# Substitutions in a nanobody against a Bacillales flavoprotein

The target was a flavoprotein from Bacillales, possibly just one domain of it. The site spanned several strands, a helix and an adjoining loop, with exposed hydrophobic side chains among polar and charged ones.

Target sequence: MISKDYKAREISAGELVDFGYKESITGWEQGFNFAKEEGNKWDLNEVSIIPLREDEIMAILSATLVIDGKKLDNVSLFFQTFKKQEKNDWKLIRSYIETGVPKENINKIQFK

Starting nanobody (VHH): EVQLVESGGGLVQAGGSLRLSCVASGIILGRNIVAWYRQPPGNERDWVATIYGNSTVDADSVKGRFTVSRDNAKNTLYLQMNSLEPEDTATYYCWDYSNRIWGQGTLVTVSS

Structure prediction before any mutation:
């Protein structure tokens, strides 16, 4: 679930784009429509889960498209902040997104 | 009103080149998953290539011969087709996953 107060910042080819809830819904719709076609899927990988504070966590994910077994050669890294709601429901409240990351760089991520 | 309009098709000799354009109006293509498809005479539509952000992926049948690009200032998607073969004869369409719309198509005929 995405919060109505959701805010995102995306970096694409050195250009910064800020967007909110409405744009995020459109982005999820295109992702869903893409995945409905035979042979299409998202390659999503959890990189890390970081507790930020009592009711907020950050999930770091890599994502790319797969078409008939072929992956795009670059991935997007999503830094997704989720806030805990009542009944242990979680809503996405904030994202930072790095696009165009060479997929081999994901293997170089280090946590100390 | 949202539209995609393809152009640049025509008759070309085998080994030749063409550049197709897909001009969008009523939407902004730059953050969308957008694809080229083609429909050979008497056959179903086949996937050709997809662009998402700055990343592309091509079908094996066109690998190394076709290049997808985008000019965001002109809200236009391109398909550069080189080393054309008679099997490339088809009506070529662009598709936007966000708005789930097709263009009208542009016919490419490759003669031997």
């Amino acid at each position: 679930m995405i919060s109505k107060d959701y805010k995102a910042r995306e970096i694409s080819a050195g250009e910064l784009v800020d967007f909110g809830y409405k744009e995020s819904i459109t982005g999820w719709e295109q992702g869903f429509n893409f995945a409905k076609e035979e042979g299409n899927k998202w390659d999503l990988n959890e990189v890390s889960i970081i507790p930020l504070r009592e009711d907020e966590i950050m999930a770091i994910l890599s994502a790319t498209l797969v078409i008939d077994g072929k992956k795009l050669d670059n991935v997007s890294l999503f830094f997704q902040t989720f806030k805990k709601q009542e009944k242990n429901d979680w809503k996405l409240i904030r994202s930072y997104i790095e696009t165009g990351v060479p997929k081999e760089n994901i293997n170089k991520i280090q946590f100390k | 009103e949202v539209q995609l309009v393809e152009s640049g098709g025509g008759l070309v000799q085998a080994g030749g080149s063409l550049r197709l354009s897909c001009v969008a109006s009523g939407i902004i293509l730059g953050r969308n998953i957008v694809a080229w498809y083609r429909q050979p005479p008497g056959n179903e539509r086949d996937w050709v290539a997809t662009i998402y952000g700055n990343s592309t992926v091509d079908a094996d049948s066109v690998k190394g011969r076709f290049t997808v690009s985008r000019d965001n200032a002109k809200n236009t998607l391109y398909l550069q087709m080189n080393s054309l073969e008679p099997e490339d004869t088809a009506t070529y369409y662009c598709w936007d996953y966000s708005n789930r719309i097709w263009g009208q198509g542009t016919l490419v005929t490759v003669s031997s």

Numbering is sequential along each chain rather than following an antibody scheme, and all substitutions are in the binder. Every structure and binding effect here was computed, not measured. Each variant was compared with the best design so far, called the template.

## R31F, A59W, S98H and R100N

Following R31F, A59W, S98H and R100N, the complex was predicted to be much less stable. Binder Arg31 in CDR1 had formed a salt bridge with target Glu10, which phenylalanine cannot make, and binder Arg100 in CDR3 had rested on target Asn33. Binder positions 59 and 98 had made little or no contact. No reliable pose emerged, and no single substitution could be blamed.

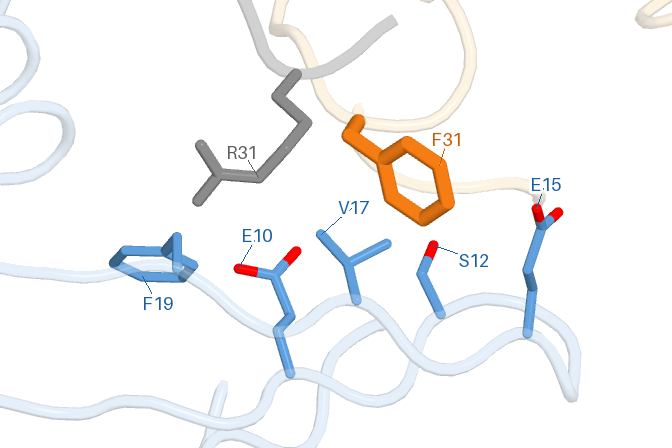
R31F near target Glu10, Val17 and Phe19, with the old side chain gray, the new one orange and target residues blue. Throughout, dashed lines are the polar contacts of just the one model drawn; some don't hold up in repeat predictions, and the text doesn't count them.

## I28R

I28R left predicted affinity about where it was. Neither side chain at this CDR1 position held a steady contact with the target, so the new charge apparently had no partner. The template stayed the same.

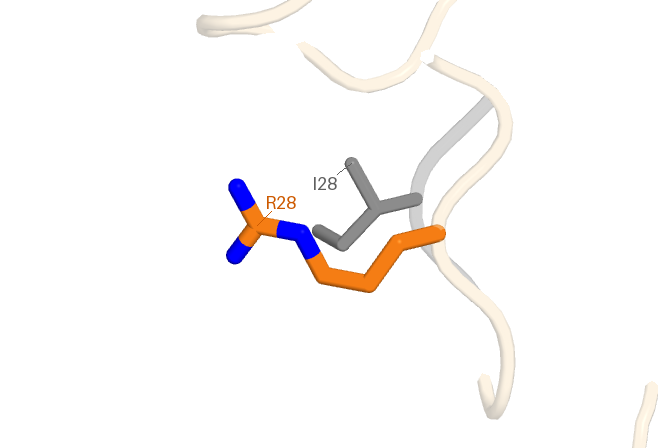
I28R, with no target residue close enough to draw.

## Y52F

The binder was altered by Y52F, and its modelled grip was essentially unchanged. Binder Tyr52 in CDR2 had lain against target Trp42 and Leu65. Phenylalanine did the same and also touched target Leu72, suggesting that the hydroxyl was dispensable on this hydrophobic patch. The template kept tyrosine.

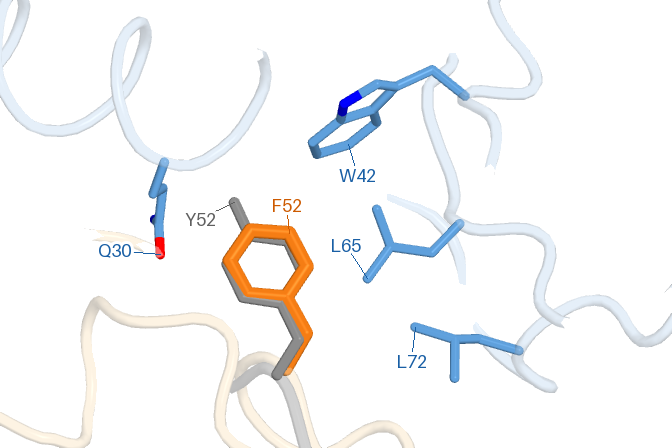
Y52F with target Gln30, Trp42, Leu65 and Leu72.

## S55E

In terms of predicted binding, S55E was a large improvement, and it became the template. Binder Ser55 in CDR2 had only leaned on target Leu72. Glutamate extended that contact to target Asp73 and Asn74 and hydrogen-bonded to their backbone. Those bonds plausibly outweighed the like charge of Asp73 nearby.

Contacts shifted elsewhere too. Binder Tyr37 gained a hydrogen bond to target Glu37, for example, while binder Arg31 lost its backbone bond to target Gln30.

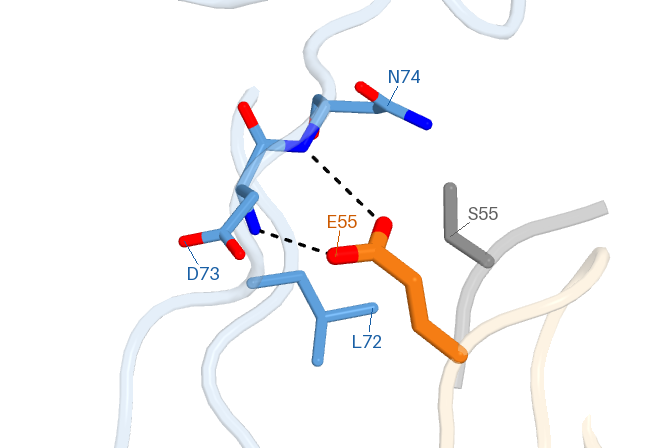
S55E with target Leu72, Asp73 and Asn74.

## E55F, V57I, S98D and R100K

With E55F, V57I, S98D and R100K, computed stability fell sharply, and the binder had no dependable placement. Phenylalanine could not reproduce the side-chain hydrogen bonds of binder Glu55. The other substitutions disturbed binder residues touching the target: Val57 on Ile67, Ser98 on Gln30 and Arg100 on Asn33. Any of them could have contributed.

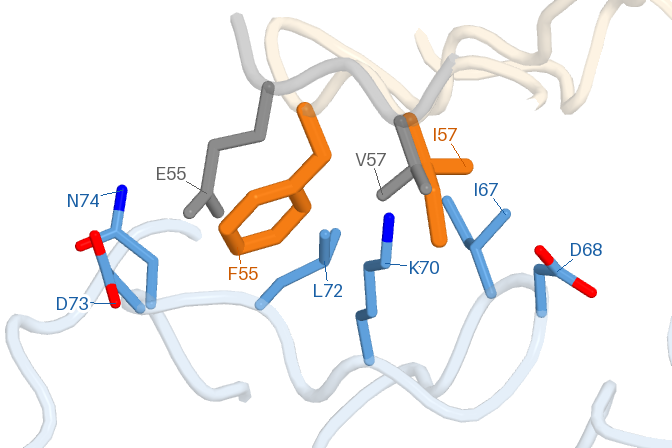
E55F and V57I overlaid on the template's pose, with target Ile67, Leu72, Asp73 and Asn74.

## I33N, E55N, V57D and S98T

I33N, E55N, V57D and S98T greatly weakened predicted affinity, leaving no credible pose. Binder Ile33 in CDR1 had sat against target Phe34 and Leu65, and binder Val57 against target Ile67. Polar replacements probably suited those greasy surfaces poorly, although their effect could not be separated from the changes at binder positions 55 and 98.

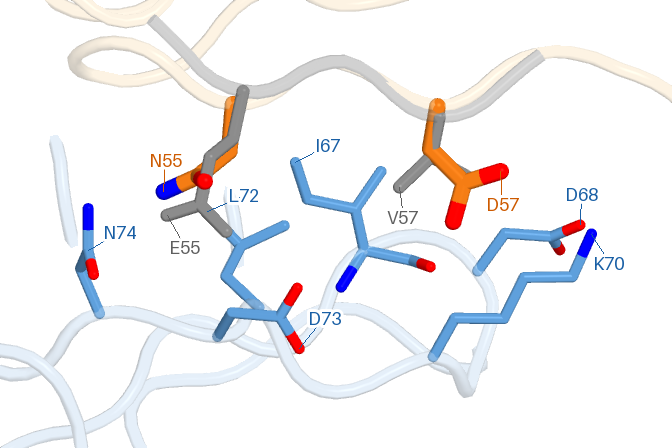
V57D and E55N overlaid on the template's pose, with target Ile67, Lys70, Leu72 and Asp73.

## R31I and Y97A

The binder received R31I and Y97A, and its modelled grip loosened drastically. Isoleucine gave up the salt bridge to target Glu10. Alanine removed a CDR3 ring that had covered target Phe34 and hydrogen-bonded to target Glu37. Either loss might explain why no convincing complex was found.

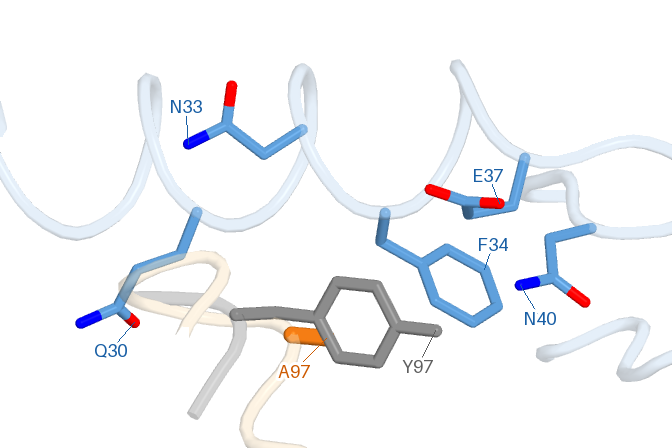
Y97A with target Asn33, Phe34 and Glu37.

## R31K, Y52F, D58L and Y97A

For predicted binding, R31K, Y52F, D58L and Y97A were a long step backward, with no trustworthy pose. Y52F had been harmless alone, and binder Asp58 only grazed target Lys70. Suspicion therefore fell on binder positions 31 and 97. Keeping a positive charge at 31 was not enough to save this combination.

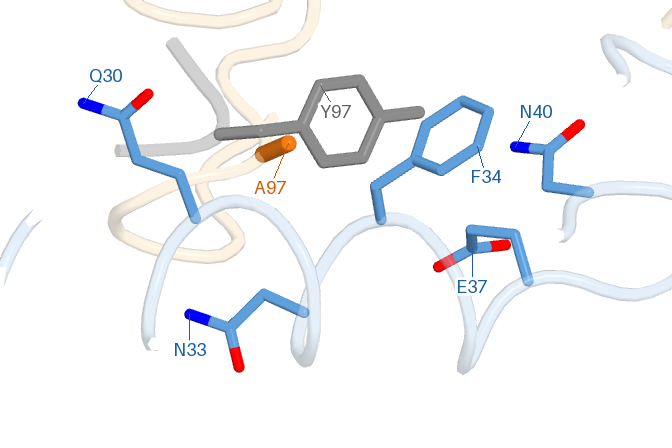
Y97A near target Gln30, Asn33, Phe34 and Glu37.

## T50Y and S98N

After T50Y and S98N, the complex was expected to be far less stable. Binder Thr50 in CDR2 had touched target Ile67, and binder Ser98 had touched target Gln30. Both replacements were larger, but without a settled pose the contacts could not explain the result.

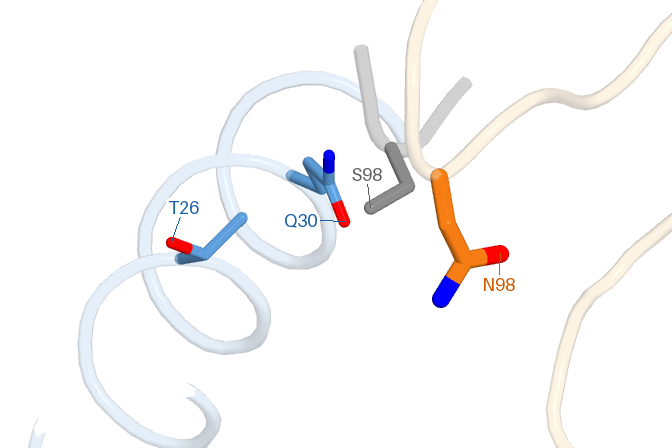
S98N with target Thr26 and Gln30.

## Y52M, E55I, V57M and R100Q

Y52M, E55I, V57M and R100Q cut computed affinity severely, and the binder's position became uncertain. The variant lost both the ring against target Trp42 and the side chain bonded to the backbone of target Asp73 and Asn74. The residues touching target Ile67 and Asn33 changed as well, so the cause remained open.

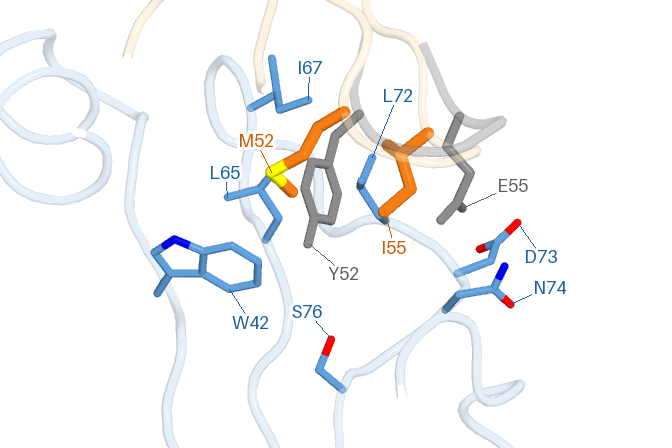
E55I and Y52M overlaid on the template's pose, with target Trp42, Leu65, Leu72 and Asn74.

## G53V

G53V was introduced in CDR2, and the predicted grip stayed much as it was. Neither glycine nor valine made a lasting contact with the target. The extra bulk seemed to be tolerated, but the template was retained.

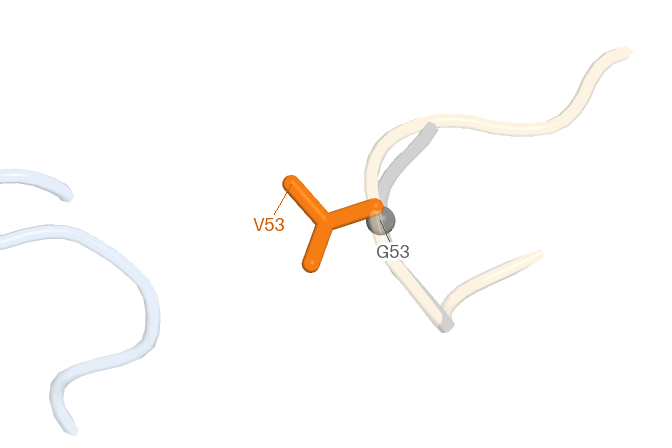
G53V, with no target residue near enough to show.

## Y97D

Y97D was a major setback for predicted binding and gave no reliable pose. Binder Tyr97 had contacted target Phe34 and Glu37, with a hydrogen bond to the latter and a backbone bond to target Asn33. Aspartate removed the ring and may have placed a negative charge near Glu37. As a lone substitution, it showed that this template was sensitive to position 97.

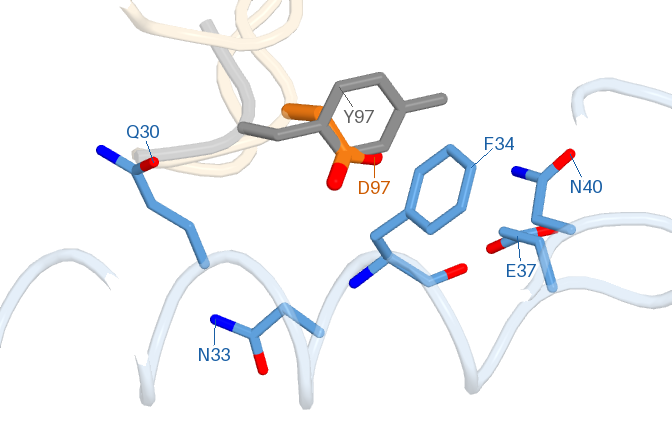
Y97D with target Asn33, Phe34, Glu37 and Asn40.

## G30V and S98N

Following G30V and S98N, the modelled complex was much less stable, though it kept a defined pose. Binder Val30 in CDR1 reached target Ser12 and Glu15, where glycine had made no steady contact, and binder Asn98 still touched target Gln30.

Binder Arg100 gained a salt bridge to target Glu37, but binder Tyr37 lost its bond to that residue, and binder Ile33 came away from target Gln30. This rearrangement along the helix may have been the cost.

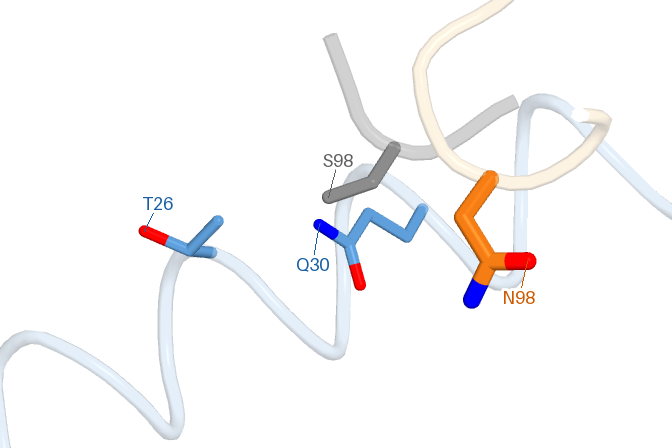
S98N beside target Thr26 and Gln30.

## D58G and S98D

D58G and S98D lowered expected affinity steeply, and no clear binding arrangement remained. Binder Asp58 had only brushed target Lys70, and binder Ser98 had rested on target Gln30. Such modest contacts did not explain the drop, though added CDR2 flexibility or the new CDR3 charge might have mattered.

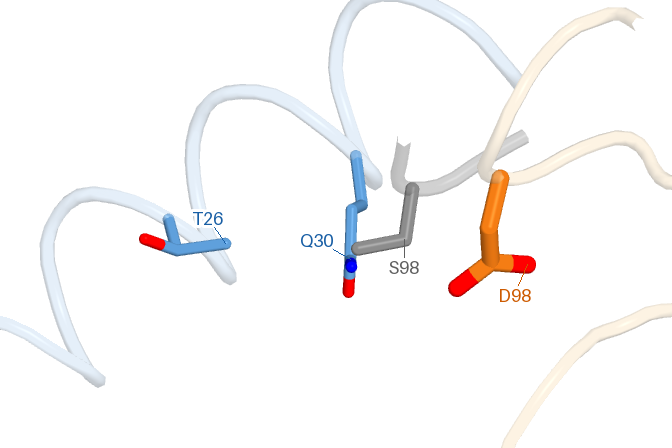
S98D with target Thr26 and Gln30.

## R31V, N32R, Y52I and E55F

The binder was given R31V, N32R, Y52I and E55F, and its computed grip was greatly loosened, with no dependable pose. Binder Asn32 had hardly met target Gln30. The other three substitutions removed the charge paired with target Glu10, the ring on target Trp42 and the carboxylate bonded to the target's backbone. Their shares of the loss were unknown.

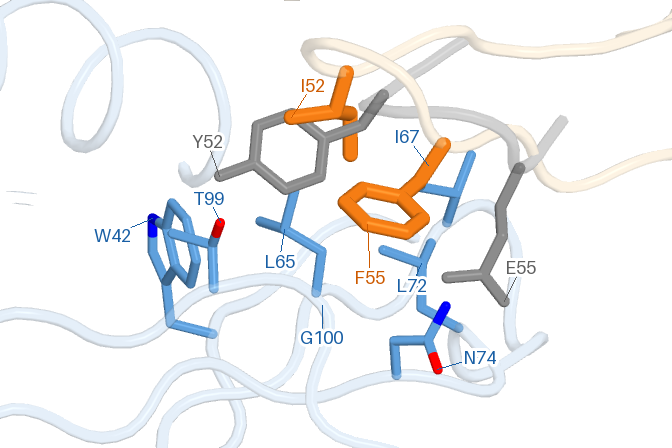
E55F and Y52I with target Trp42, Leu65, Leu72 and Asn74.

## R31I, Y97V, S98Q and R100M

In predicted binding, R31I, Y97V, S98Q and R100M fell far behind the template. The variant gave up the salt bridge to target Glu10 and replaced three CDR3 residues lining the target's helix. No credible complex formed, as with every earlier replacement of binder Arg31, though none of those had been made alone.

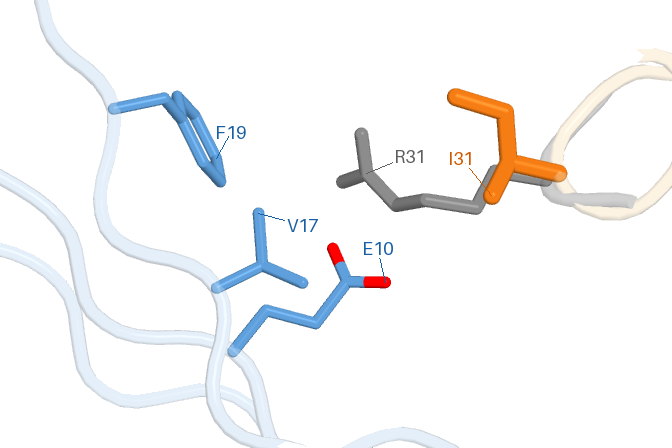
R31I overlaid on the template's pose, with target Glu10, Val17 and Phe19.

## G30V and G53V

With G30V and G53V, the complex was predicted to be more stable, and both entered the template. Neither glycine had made steady contact. Binder Val30 now lay against target Ser12 and Glu15, while binder Val53 skimmed target Ala13 and Thr99. Binder Ile28 also settled onto target Val17.

Since G53V alone had been neutral, the gain appeared to need Val30. Its earlier showing alongside S98N suggested that the benefit depended on the accompanying substitution.

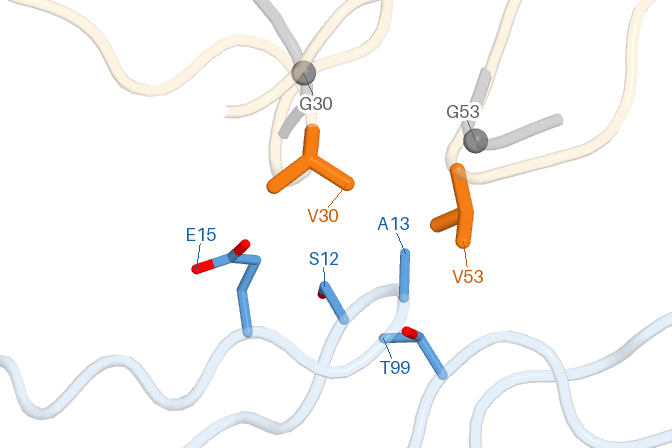
G30V and G53V with target Ser12, Ala13, Glu15 and Thr99.

## I28R and S98N

I28R and S98N left predicted affinity roughly as it was, and neither was kept. Binder position 28 traded packing on target Val17 for a salt bridge to target Glu15, and binder Asn98 made a backbone hydrogen bond to target Gln30. Meanwhile, binder Ile33 lost its own bond to Gln30, and binder Arg31 left target Phe19. Gains and losses seemed to cancel.

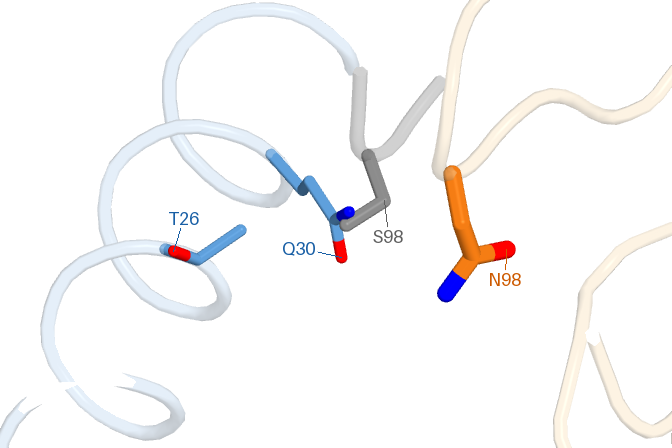
S98N alongside target Thr26 and Gln30.

## I28R, T50Y, E55S and Y97D

The binder was altered by I28R, T50Y, E55S and Y97D, and its modelled grip tightened, making this the new template. Binder Arg28 again paired with target Glu15, and binder Tyr50 took over threonine's contact with target Ile67. Binder Ser55, the starting residue, now hydrogen-bonded to both the backbone and side chain of target Asp73, without glutamate's like charge.

Binder Asp97 still touched target Phe34 but lost tyrosine's hydrogen bonds. Elsewhere, binder Trp47 gained a hydrogen bond to target Asp68, and binder Tyr52 a backbone bond to target Asn74.

No substitution could take sole credit. Y97D alone, and T50Y with S98N, had fared very badly on an earlier template. Firmer contacts around target residues 67 to 74 may have made the binder less dependent on Tyr97.

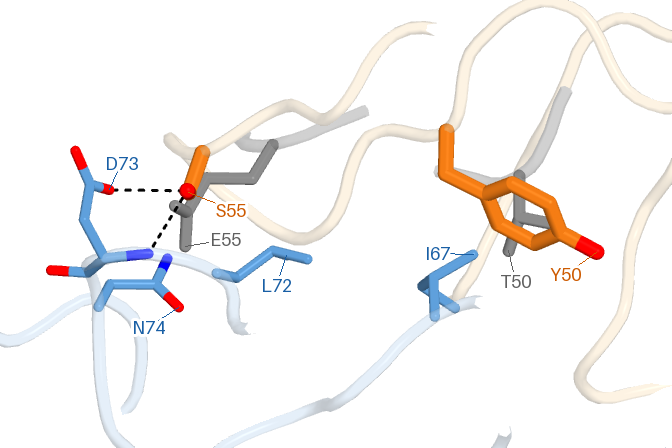
E55S and T50Y with target Ile67, Leu72, Asp73 and Asn74.

## The overall best design

That last variant was the best overall, with a confidently modelled interface and far better predicted binding than the start. It carried I28R, G30V, T50Y, G53V and Y97D, with position 55 back at serine.

Final sequence: EVQLVESGGGLVQAGGSLRLSCVASGIRLVRNIVAWYRQPPGNERDWVAYIYVNSTVDADSVKGRFTVSRDNAKNTLYLQMNSLEPEDTATYYCWDDSNRIWGQGTLVTVSS

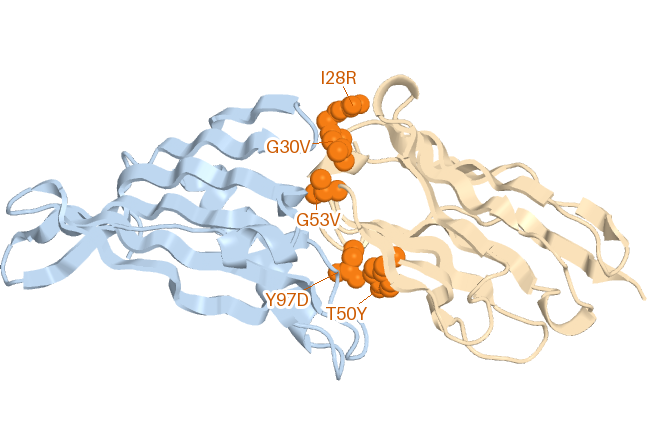
The whole final complex, with the target pale blue, the binder pale orange and side chains that differ from the start as orange spheres.

## What this target wants from a binder

The predictions favored hydrophobic cover for target Phe34, Trp42, Leu65, Ile67 and Leu72. The binder supplied it through Ile33, Tyr50, Val57 and an aromatic ring at 52, where tyrosine and phenylalanine both served. Beside that patch, they favored a side chain at binder position 55 that hydrogen-bonded to the backbone around target Asp73, as glutamate did and, in the final setting, serine.

Around the edges, the best model paired binder Arg31 with target Glu10, binder Arg28 with target Glu15 and binder Asp60 with target Lys70. Binder Val30 rested on target Ser12, while binder Ser98 and Arg100 met the target's helix at Gln30 and Asn33. Many of these preferences were never tested singly.

The predictions argued against replacing binder Arg31, making positions 33 and 57 polar, or making position 55 hydrophobic, although that evidence all came from combined substitutions. They also discouraged changing binder Ser98, which never accompanied a gain, and removing Tyr97 on its own, since aspartate there was tolerated only after several other positions had changed.